# Editing an antibody Fv against a putative Sphingomonas quinol monooxygenase

The starting design is an antibody Fv that sits across a largely helical face of a putative quinol monooxygenase from Sphingomonas. Residues are numbered sequentially along each chain, not by an antibody scheme.

Target sequence, possibly one domain of the protein: MIVITGSVTARAGSIEALRAEGLAHSMRSRAEDGCLSHRCYVDAEAPARLFFYEEWRDMAAVEAHFAHPDTPKVMAAIRNYAVASDGPTLLDATPVIR

Starting heavy and light chains: VH: QVQLVQSGAEVKKPGSSVKVSCKASGDTYDHFTASWVRQAPGQGLEWMGGIMLFLGKSNYAPKFQDTVTITADKSTNTVYMEMRSLRSEDTAVYYCASKQFLSIGGEYEIPWGQGTLVTVSS VL: QSALTQPASVSGSPGQSITISCTGTSSLTGSDALISWYQQHPGKAPKLMIFDNSNRPSGVSNRFSGSKSGNTASLTISGLQVEDEADYYCSSFLGGFTKTVFGGGTKLTVL

Here is the predicted structure of the unmutated complex.
Amino acid sequence: MIVITGSVTARAGSIEALRAEGLAHSMRSRAEDGCLSHRCYVDAEAPARLFFYEEWRDMAAVEAHFAHPDTPKVMAAIRNYAVASDGPTLLDATPVIR
Amino acid sequence: QVQLVQSGAEVKKPGSSVKVSCKASGDTYDHFTASWVRQAPGQGLEWMGGIMLFLGKSNYAPKFQDTVTITADKSTNTVYMEMRSLRSEDTAVYYCASKQFLSIGGEYEIPWGQGTLVTVSS
Amino acid sequence: QSALTQPASVSGSPGQSITISCTGTSSLTGSDALISWYQQHPGKAPKLMIFDNSNRPSGVSNRFSGSKSGNTASLTISGLQVEDEADYYCSSFLGGFTKTVFGGGTKLTVL
Repeated sequence: MIVITGSVTARAGSIEALRAEGLAHSMRSRAEDGCLSHRCYVDAEAPARLFFYEEWRDMAAVEAHFAHPDTPKVMAAIRNYAVASDGPTLLDATPVIR
Repeated sequence: QVQLVQSGAEVKKPGSSVKVSCKASGDTYDHFTASWVRQAPGQGLEWMGGIMLFLGKSNYAPKFQDTVTITADKSTNTVYMEMRSLRSEDTAVYYCASKQFLSIGGEYEIPWGQGTLVTVSS
Repeated sequence: QSALTQPASVSGSPGQSITISCTGTSSLTGSDALISWYQQHPGKAPKLMIFDNSNRPSGVSNRFSGSKSGNTASLTISGLQVEDEADYYCSSFLGGFTKTVFGGGTKLTVL
């Protein structure tokens, strides 16, 4: 299983626009083959910061996700609305306890 | 800021191969993408293919899929384009262009290399 | 013909405004498409003038503006100057960050 994490911090005045695009990105991504989960969270200590947590079946699913026709849309939103980003970080992960 | 420096001009015979390098200078991250674009004399820009460095995944325009290989060496921040079975119509200037996969905030840009002339003649 | 269609040439006089069009299918230039514009002087690498349909990189004059309506993207150059004489290309990104389609190019002549 591949875990992807990342975060973006919205520019002042752009918080709602970035959250809306982040939510739309997660909703579209959950329909992709091999997406096990994809969610966008607001950082409780930093309300301008969005955190993405994703679980993917394998690297082939991840490659298809990054090449997906909708991916440029969220990247453009980040260019326009964010002042900081971290990641994406990719982890090859196995659950210890389920 | 990223600058792209390409290898020098080459003269090749039909049927041979060429490998053009594109070295990124400056502070670069693993989340880097690169494209190869060619321009025949008096013609427009033609996308050949590209690579997502953080995945090691290359893709190609259908026209180039059987003759072009794009690779990267992360340790030297260098991307390569190799074209096989050269023909005289492959005479062109070959450009690399790159960007951060995830660009933010202040400056969005797409740096281009200076171009590499490949001449294919007998 | 699956490419982006641009006029072969346009011309204008110093001080005028001109517009260069770039038309494709809905997947290339439709409402979700992201269009870039490049300027290329002879013997030089292309230079990014517009990205994400209407945004200017730092250092690009505000005389350059981009827009998109329907399946047509447009580059507008106001206050035309002699140094604006160059070839102009639109491009569309498909299927991620590396897959790109270029228009055929437009030669701008300043008379």

All structures and changes in binding here come from prediction rather than measurement.

Heavy F54, L55 and F101 gather around target F66, while heavy F101, heavy L102 and light F97 cover target M75. Heavy H31 and I104 reach the strand and loop stretch from target A82 to P88. Salt bridges join heavy K57 to target E63, light D32 to target K73, and light D52 to target R79. Each mutant is compared with the working design, meaning the best so far, which stays unchanged unless an edit is said to carry forward.

## Heavy M52L and heavy S103A

With heavy M52L and S103A, the modelled interaction gets much weaker. Position 52 only grazes target F66 either way, but alanine at 103 gives up the serine's packing against target R79. The pose shifts, and heavy I104 leaves target V83 and A84. Either edit could be responsible.

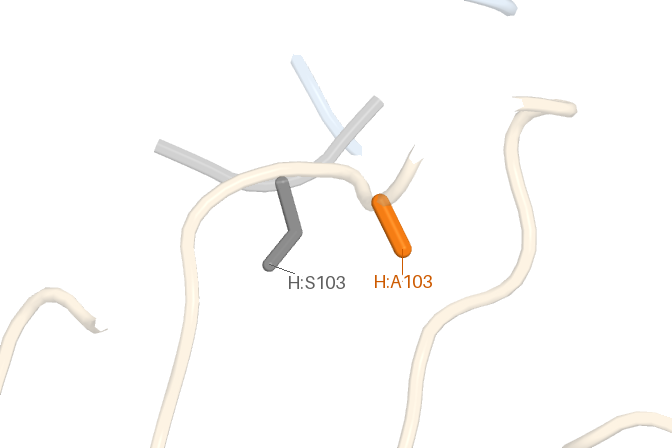
Heavy S103A, with the old binder overlaid on the new pose and no target residue near enough to draw; close-ups show old side chains in gray, new ones in orange and target residues in blue. Only one of the repeated predictions is pictured each time, with dashes for its possible hydrogen bonds; the description keeps to bonds found in a majority of the models.

## Heavy K57G and light F97E

Heavy K57G plus light F97E is predicted to diminish binding sharply, and no reliable pose emerges. Glycine cannot keep the lysine's salt bridge to target E63, and glutamate puts a charge where an aromatic ring covered target T71 and M75. Both changes are plausibly costly.

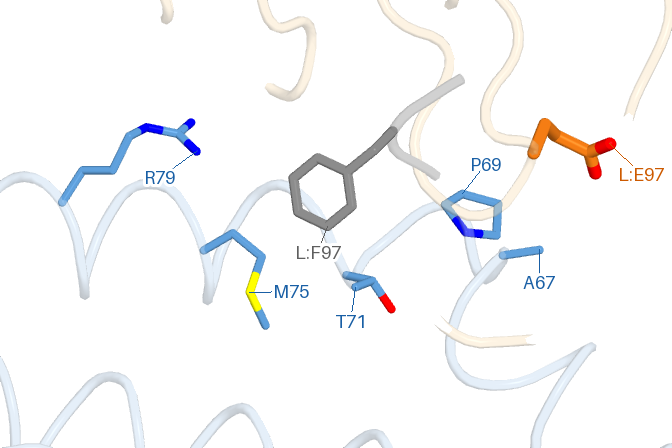
Light F97E overlaid on the earlier pose, with target A67, P69, T71, M75 and R79.

## Heavy L102M

Heavy L102M leaves the modelled interaction about the same. Leucine packs against target M75 and S85, whereas methionine reaches target I78. One flexible hydrophobic side chain seems able to stand in for the other, and the working design keeps leucine.

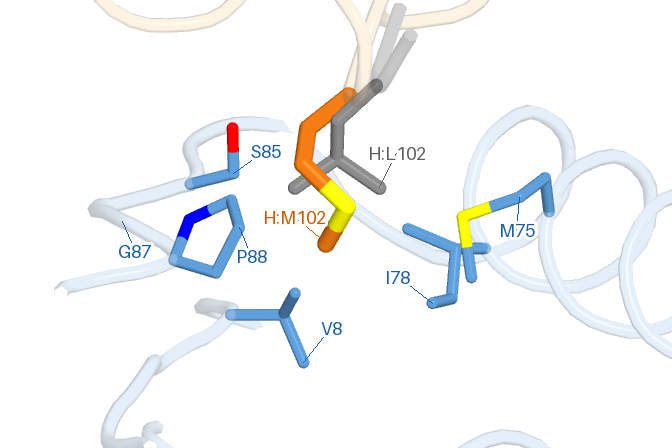
Heavy L102M among target V8, M75, I78, S85 and P88.

## Heavy S103P and light F51K

The predicted effect of heavy S103P with light F51K is strongly negative. The Fv adopts a different pose, with the proline against target S85 instead of R79. Light F51, a framework residue, brushed target R79, but the lysine finds no steady partner. Proline may distort CDR-H3, and a positive charge is an unlikely neighbour for arginine.

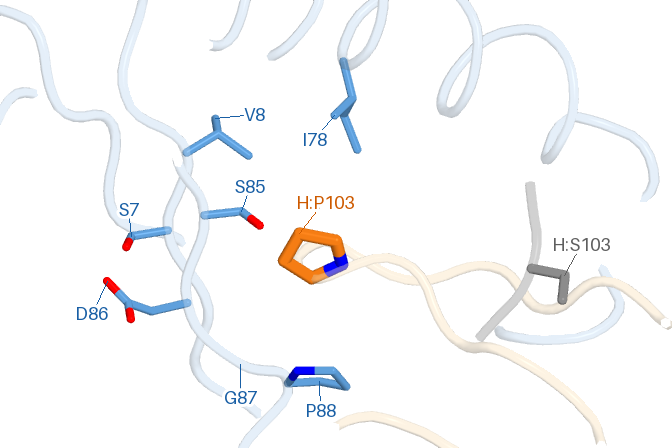
Heavy S103P, with the old binder overlaid on the new pose, near target I78, S85 and P88.

## Heavy G105V and light G95L

Combining heavy G105V and light G95L makes the modelled interaction far weaker. Heavy G105 lay at the edge of target R11 and R79, and light G95 skimmed the target's A67 to P69 turn. The mutant has no dependable pose, so crowding by the branched side chains is only a guess.

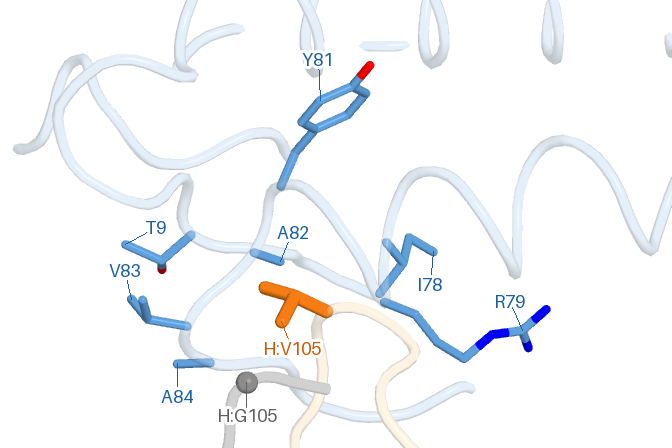
Heavy G105V overlaid on the earlier pose, near target I78, R79, A82 and V83.

## Heavy Y108L and light G96M

Heavy Y108L with light G96M is predicted to diminish binding. Leucine still touches target R79, though without a ring to lay against the arginine. Methionine adds packing on target F66 and T71, while light L34 loses target A76. The lost ring or the added bulk may outweigh the new packing.

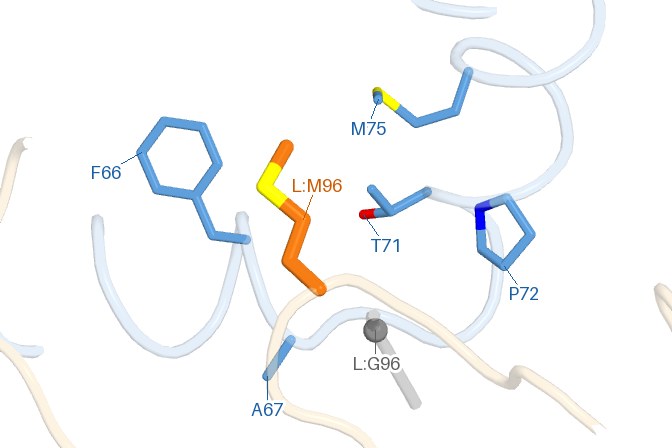
Light G96M beside target F66, A67, T71, P72 and M75.

## Heavy L55Y and heavy S103D

For heavy L55Y with S103D, the predicted effect is heavily negative, with no trustworthy pose. Tyrosine may be too large for the leucine's place against target E63 and F66. Aspartate might seem a natural partner for target R79, which the serine touched, but any benefit is invisible in this pairing.

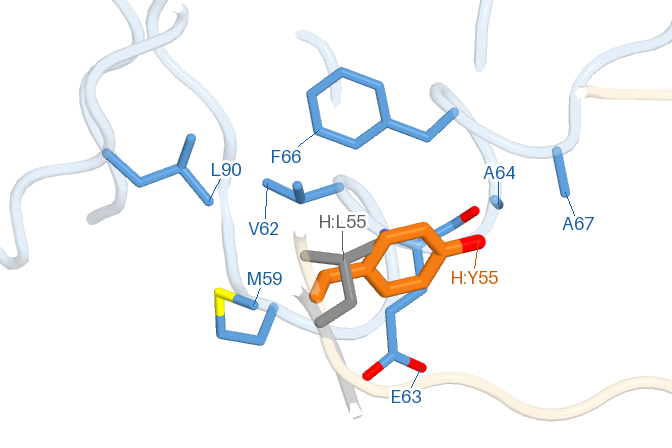
Heavy L55Y overlaid on the earlier pose, near target M59, E63, F66 and L90.

## Heavy F54Y and light D52Q

The modelled interaction gets much weaker with heavy F54Y and light D52Q, and the Fv cannot be placed reliably. Tyrosine adds a hydroxyl to a ring that lay against target F66. Glutamine removes the charge that paired with target R79, which looks the likelier problem, although the edits are not separated.

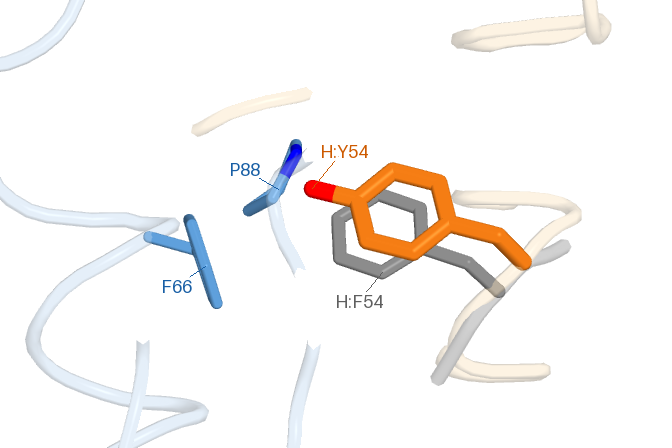
Heavy F54Y overlaid on the earlier pose, with target F66 and P88.

## Light D52E and light G95H

Light D52E and G95H together are predicted to diminish binding greatly, leaving the pose uncertain. Glutamate keeps the charge that served target R79 but holds it farther from the backbone. That may spoil the salt bridge, or histidine may crowd the target's A67 to P69 turn.

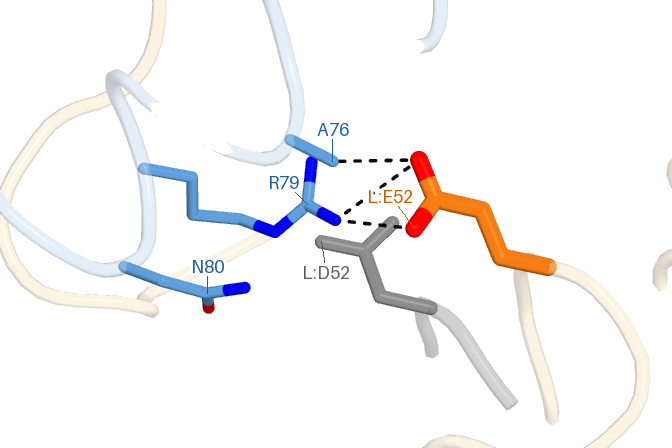
Light D52E with target A76, R79 and N80.

## Heavy G106E and light G95N

Heavy G106E with light G95N is predicted to boost binding, and both edits carry forward. The heavy-chain glycine had no steady contact, but glutamate forms a salt bridge with target R11. The asparagine just grazes target A67.

Heavy F101, heavy L102 and light F97 gain packing, while the heavy K57 salt bridge and a hydrogen bond from light N55 to target N80 drop out. The new charge pair is an appealing explanation, but either edit could contribute.

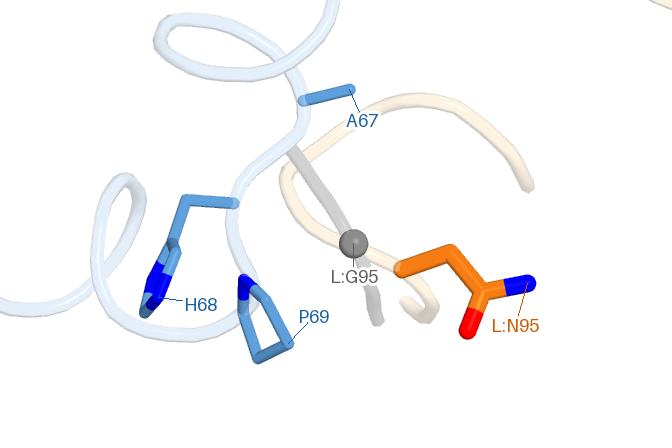
Light G95N beside target A67, H68 and P69.

## Light F51L and light F97S

Light F51L plus F97S has a large negative predicted effect, and no convincing pose remains. In the working design, light F51 rests against target R79, and light F97 covers target T71, P72 and M75. Removing both rings probably strips too much surface from this helix.

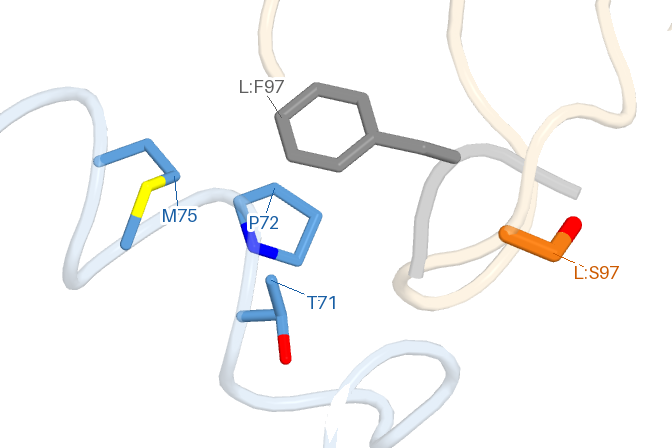
Light F97S overlaid on the earlier pose, with target T71, P72 and M75.

## Light D32G and light D52I

With light D32G and D52I, the modelled interaction gets far weaker and the pose is unresolved. The aspartates paired with target K73 and R79, and neither replacement can do so. This suggests that the helix's positive charges need acidic partners, without showing which matters more.

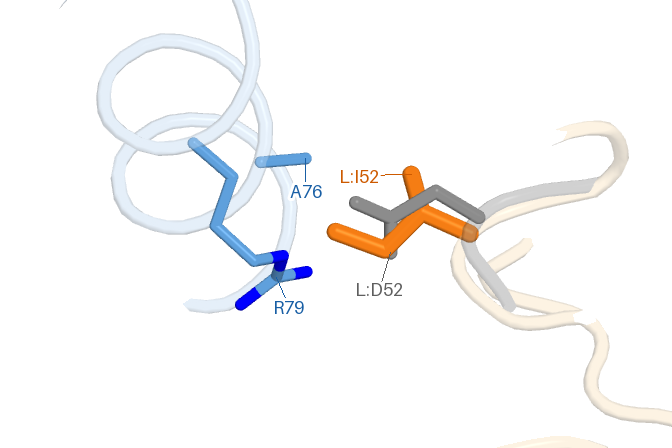
Light D52I overlaid on the earlier pose, with target A76 and R79.

## Light F93P

The predicted effect of light F93P is positive, so it joins the working design. Phenylalanine had no steady target contact, whereas proline packs against target P72. The heavy K57 salt bridge and light N55 hydrogen bond return, and light N95 settles onto target A67, though some heavy-chain packing is lost. Proline may help by restraining CDR-L3 in a suitable shape.

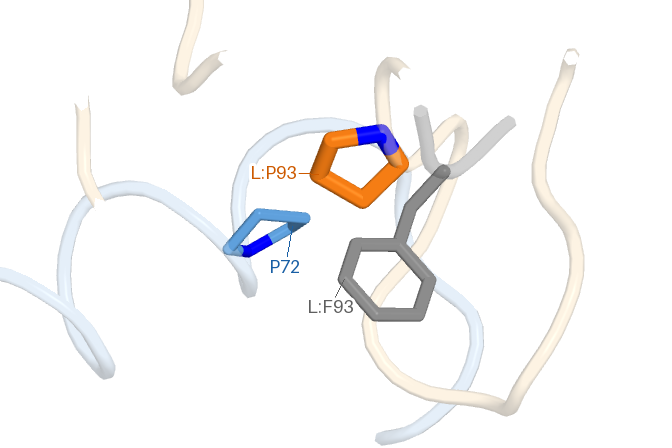
Light F93P next to target P72.

## Heavy G105E

On its own, heavy G105E is predicted to diminish binding severely. The glycine's backbone hydrogen bond to target R79 survives, and glutamate even adds packing there. However, heavy L102 loses target I78, heavy I104 loses target A82, and light N55 loses target N80. A side chain here seems to disturb how the surrounding loops sit.

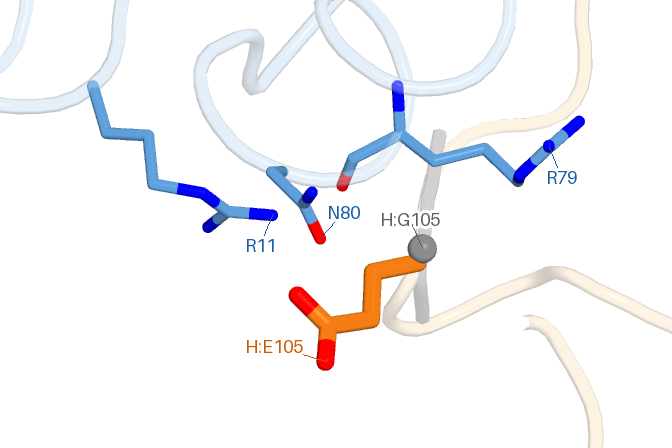
Heavy G105E with target R11, R79 and N80.

## Heavy M52T and heavy G105W

The modelled interaction gets much weaker with heavy M52T and G105W, and no credible pose is found. Threonine shortens a side chain that now packs against target F66. Tryptophan adds great bulk where the backbone meets target R79. As with valine and glutamate, the result fits a preference for glycine at 105.

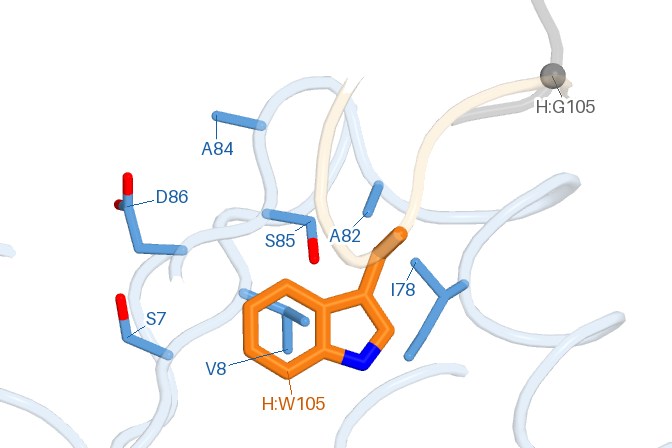
Heavy G105W overlaid on the earlier pose, near target I78, A82, A84 and S85.

## Light F51L and light N95L

Light F51L with N95L has a strongly negative predicted effect. Leucine at 51 still touches target R79, but leucine at 95 loses the asparagine's contact with target A67. Heavy K99 ends up near target R79, bringing like charges together, and light L34 leaves target P72. Contacts gained elsewhere apparently fail to compensate.

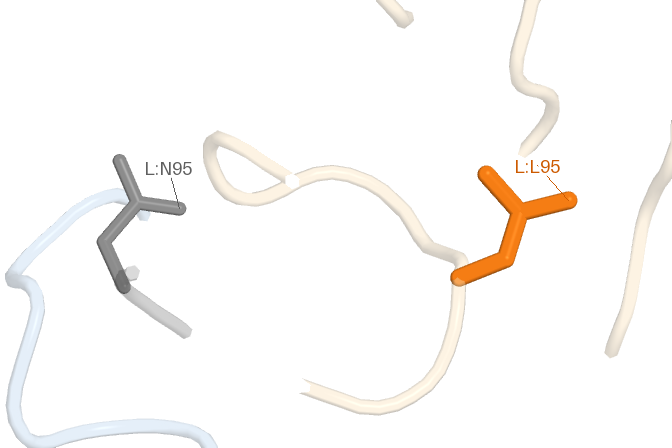
Light N95L, with the old binder overlaid on the new pose and no target residue near enough to draw.

## Heavy L55I

The predicted effect of heavy L55I is roughly neutral, and leucine stays. Isoleucine trades packing on target F66 for packing on target M59. This hydrophobic patch appears to accept either shape at the same size.

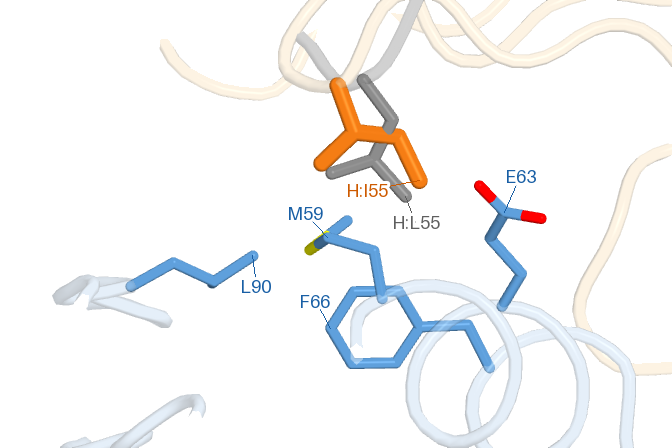
Heavy L55I with target M59, E63, F66 and L90.

## Light L34F and light G96A

With light L34F and G96A, the modelled interaction gets stronger, and both edits are kept. Phenylalanine retains target P72 and A76 and adds K73. Alanine keeps the glycine's backbone hydrogen bond to target F66, exchanges the one to H68 for one to T71, and packs against target F66, T71 and M75.

Light F97 also gains a backbone hydrogen bond to target F66, although heavy F54, heavy F101 and light P93 each lose packing. A methyl group may fit where methionine was too large, but neither was tested alone.

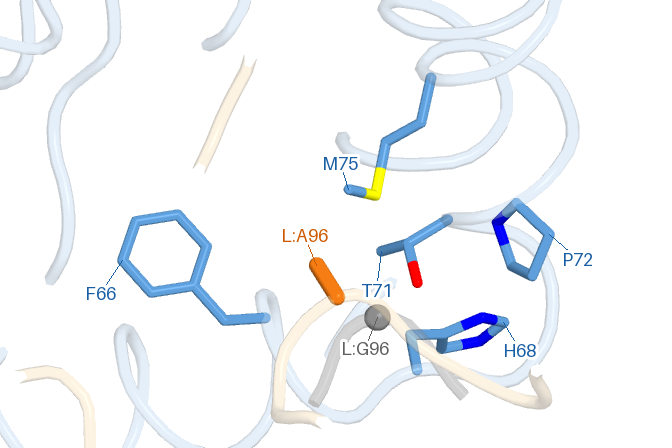
Light G96A among target F66, H68, T71, P72 and M75.

## The final design and what the target wants

The best design overall carries heavy G106E and light L34F, F93P, G95N and G96A. It has a confidently modelled interface and is predicted to bind far more strongly than the start.

Final heavy and light chains: VH: QVQLVQSGAEVKKPGSSVKVSCKASGDTYDHFTASWVRQAPGQGLEWMGGIMLFLGKSNYAPKFQDTVTITADKSTNTVYMEMRSLRSEDTAVYYCASKQFLSIGEEYEIPWGQGTLVTVSS VL: QSALTQPASVSGSPGQSITISCTGTSSLTGSDAFISWYQQHPGKAPKLMIFDNSNRPSGVSNRFSGSKSGNTASLTISGLQVEDEADYYCSSPLNAFTKTVFGGGTKLTVL

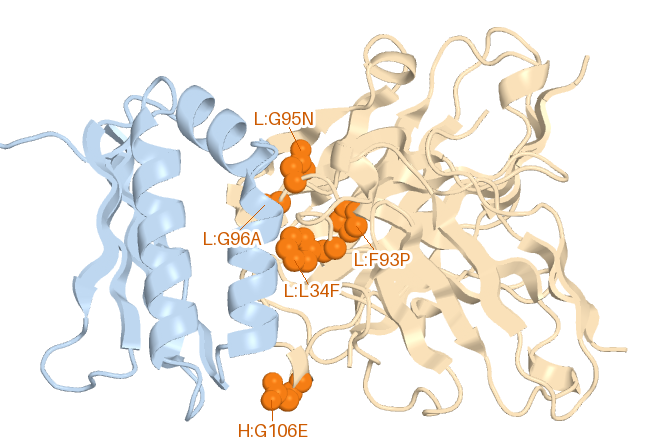
The final complex, with the target in pale blue, the binder in pale orange and side chains that differ from the start as orange spheres.

The predictions favor hydrophobic cover over target F66, M75 and I78, supplied by heavy M52, L55, F101 and L102 and light A96. Heavy 55 tolerates isoleucine, and heavy 102 tolerates methionine. Heavy I104 and H31 hold the neighbouring strand and loops, while light F34 and F97 lay rings against the helical face.

Around that core, they favor complementary charges: heavy E106 for target R11, heavy K57 for target E63, light D32 for target K73 and light D52 for target R79. That last arginine is also flanked by the rings of heavy Y108 and light F51.

Where loops approach the target backbone, the favored residues are compact: glycine at heavy 105, and proline, asparagine and alanine at light 93, 95 and 96. The predictions argue against adding a side chain at heavy 105, even an acidic one near arginines. More tentatively, since the evidence comes from paired edits, they argue against replacing heavy S103 or light D52, putting leucine or histidine at light 95, and removing the rings at light 51 and 97.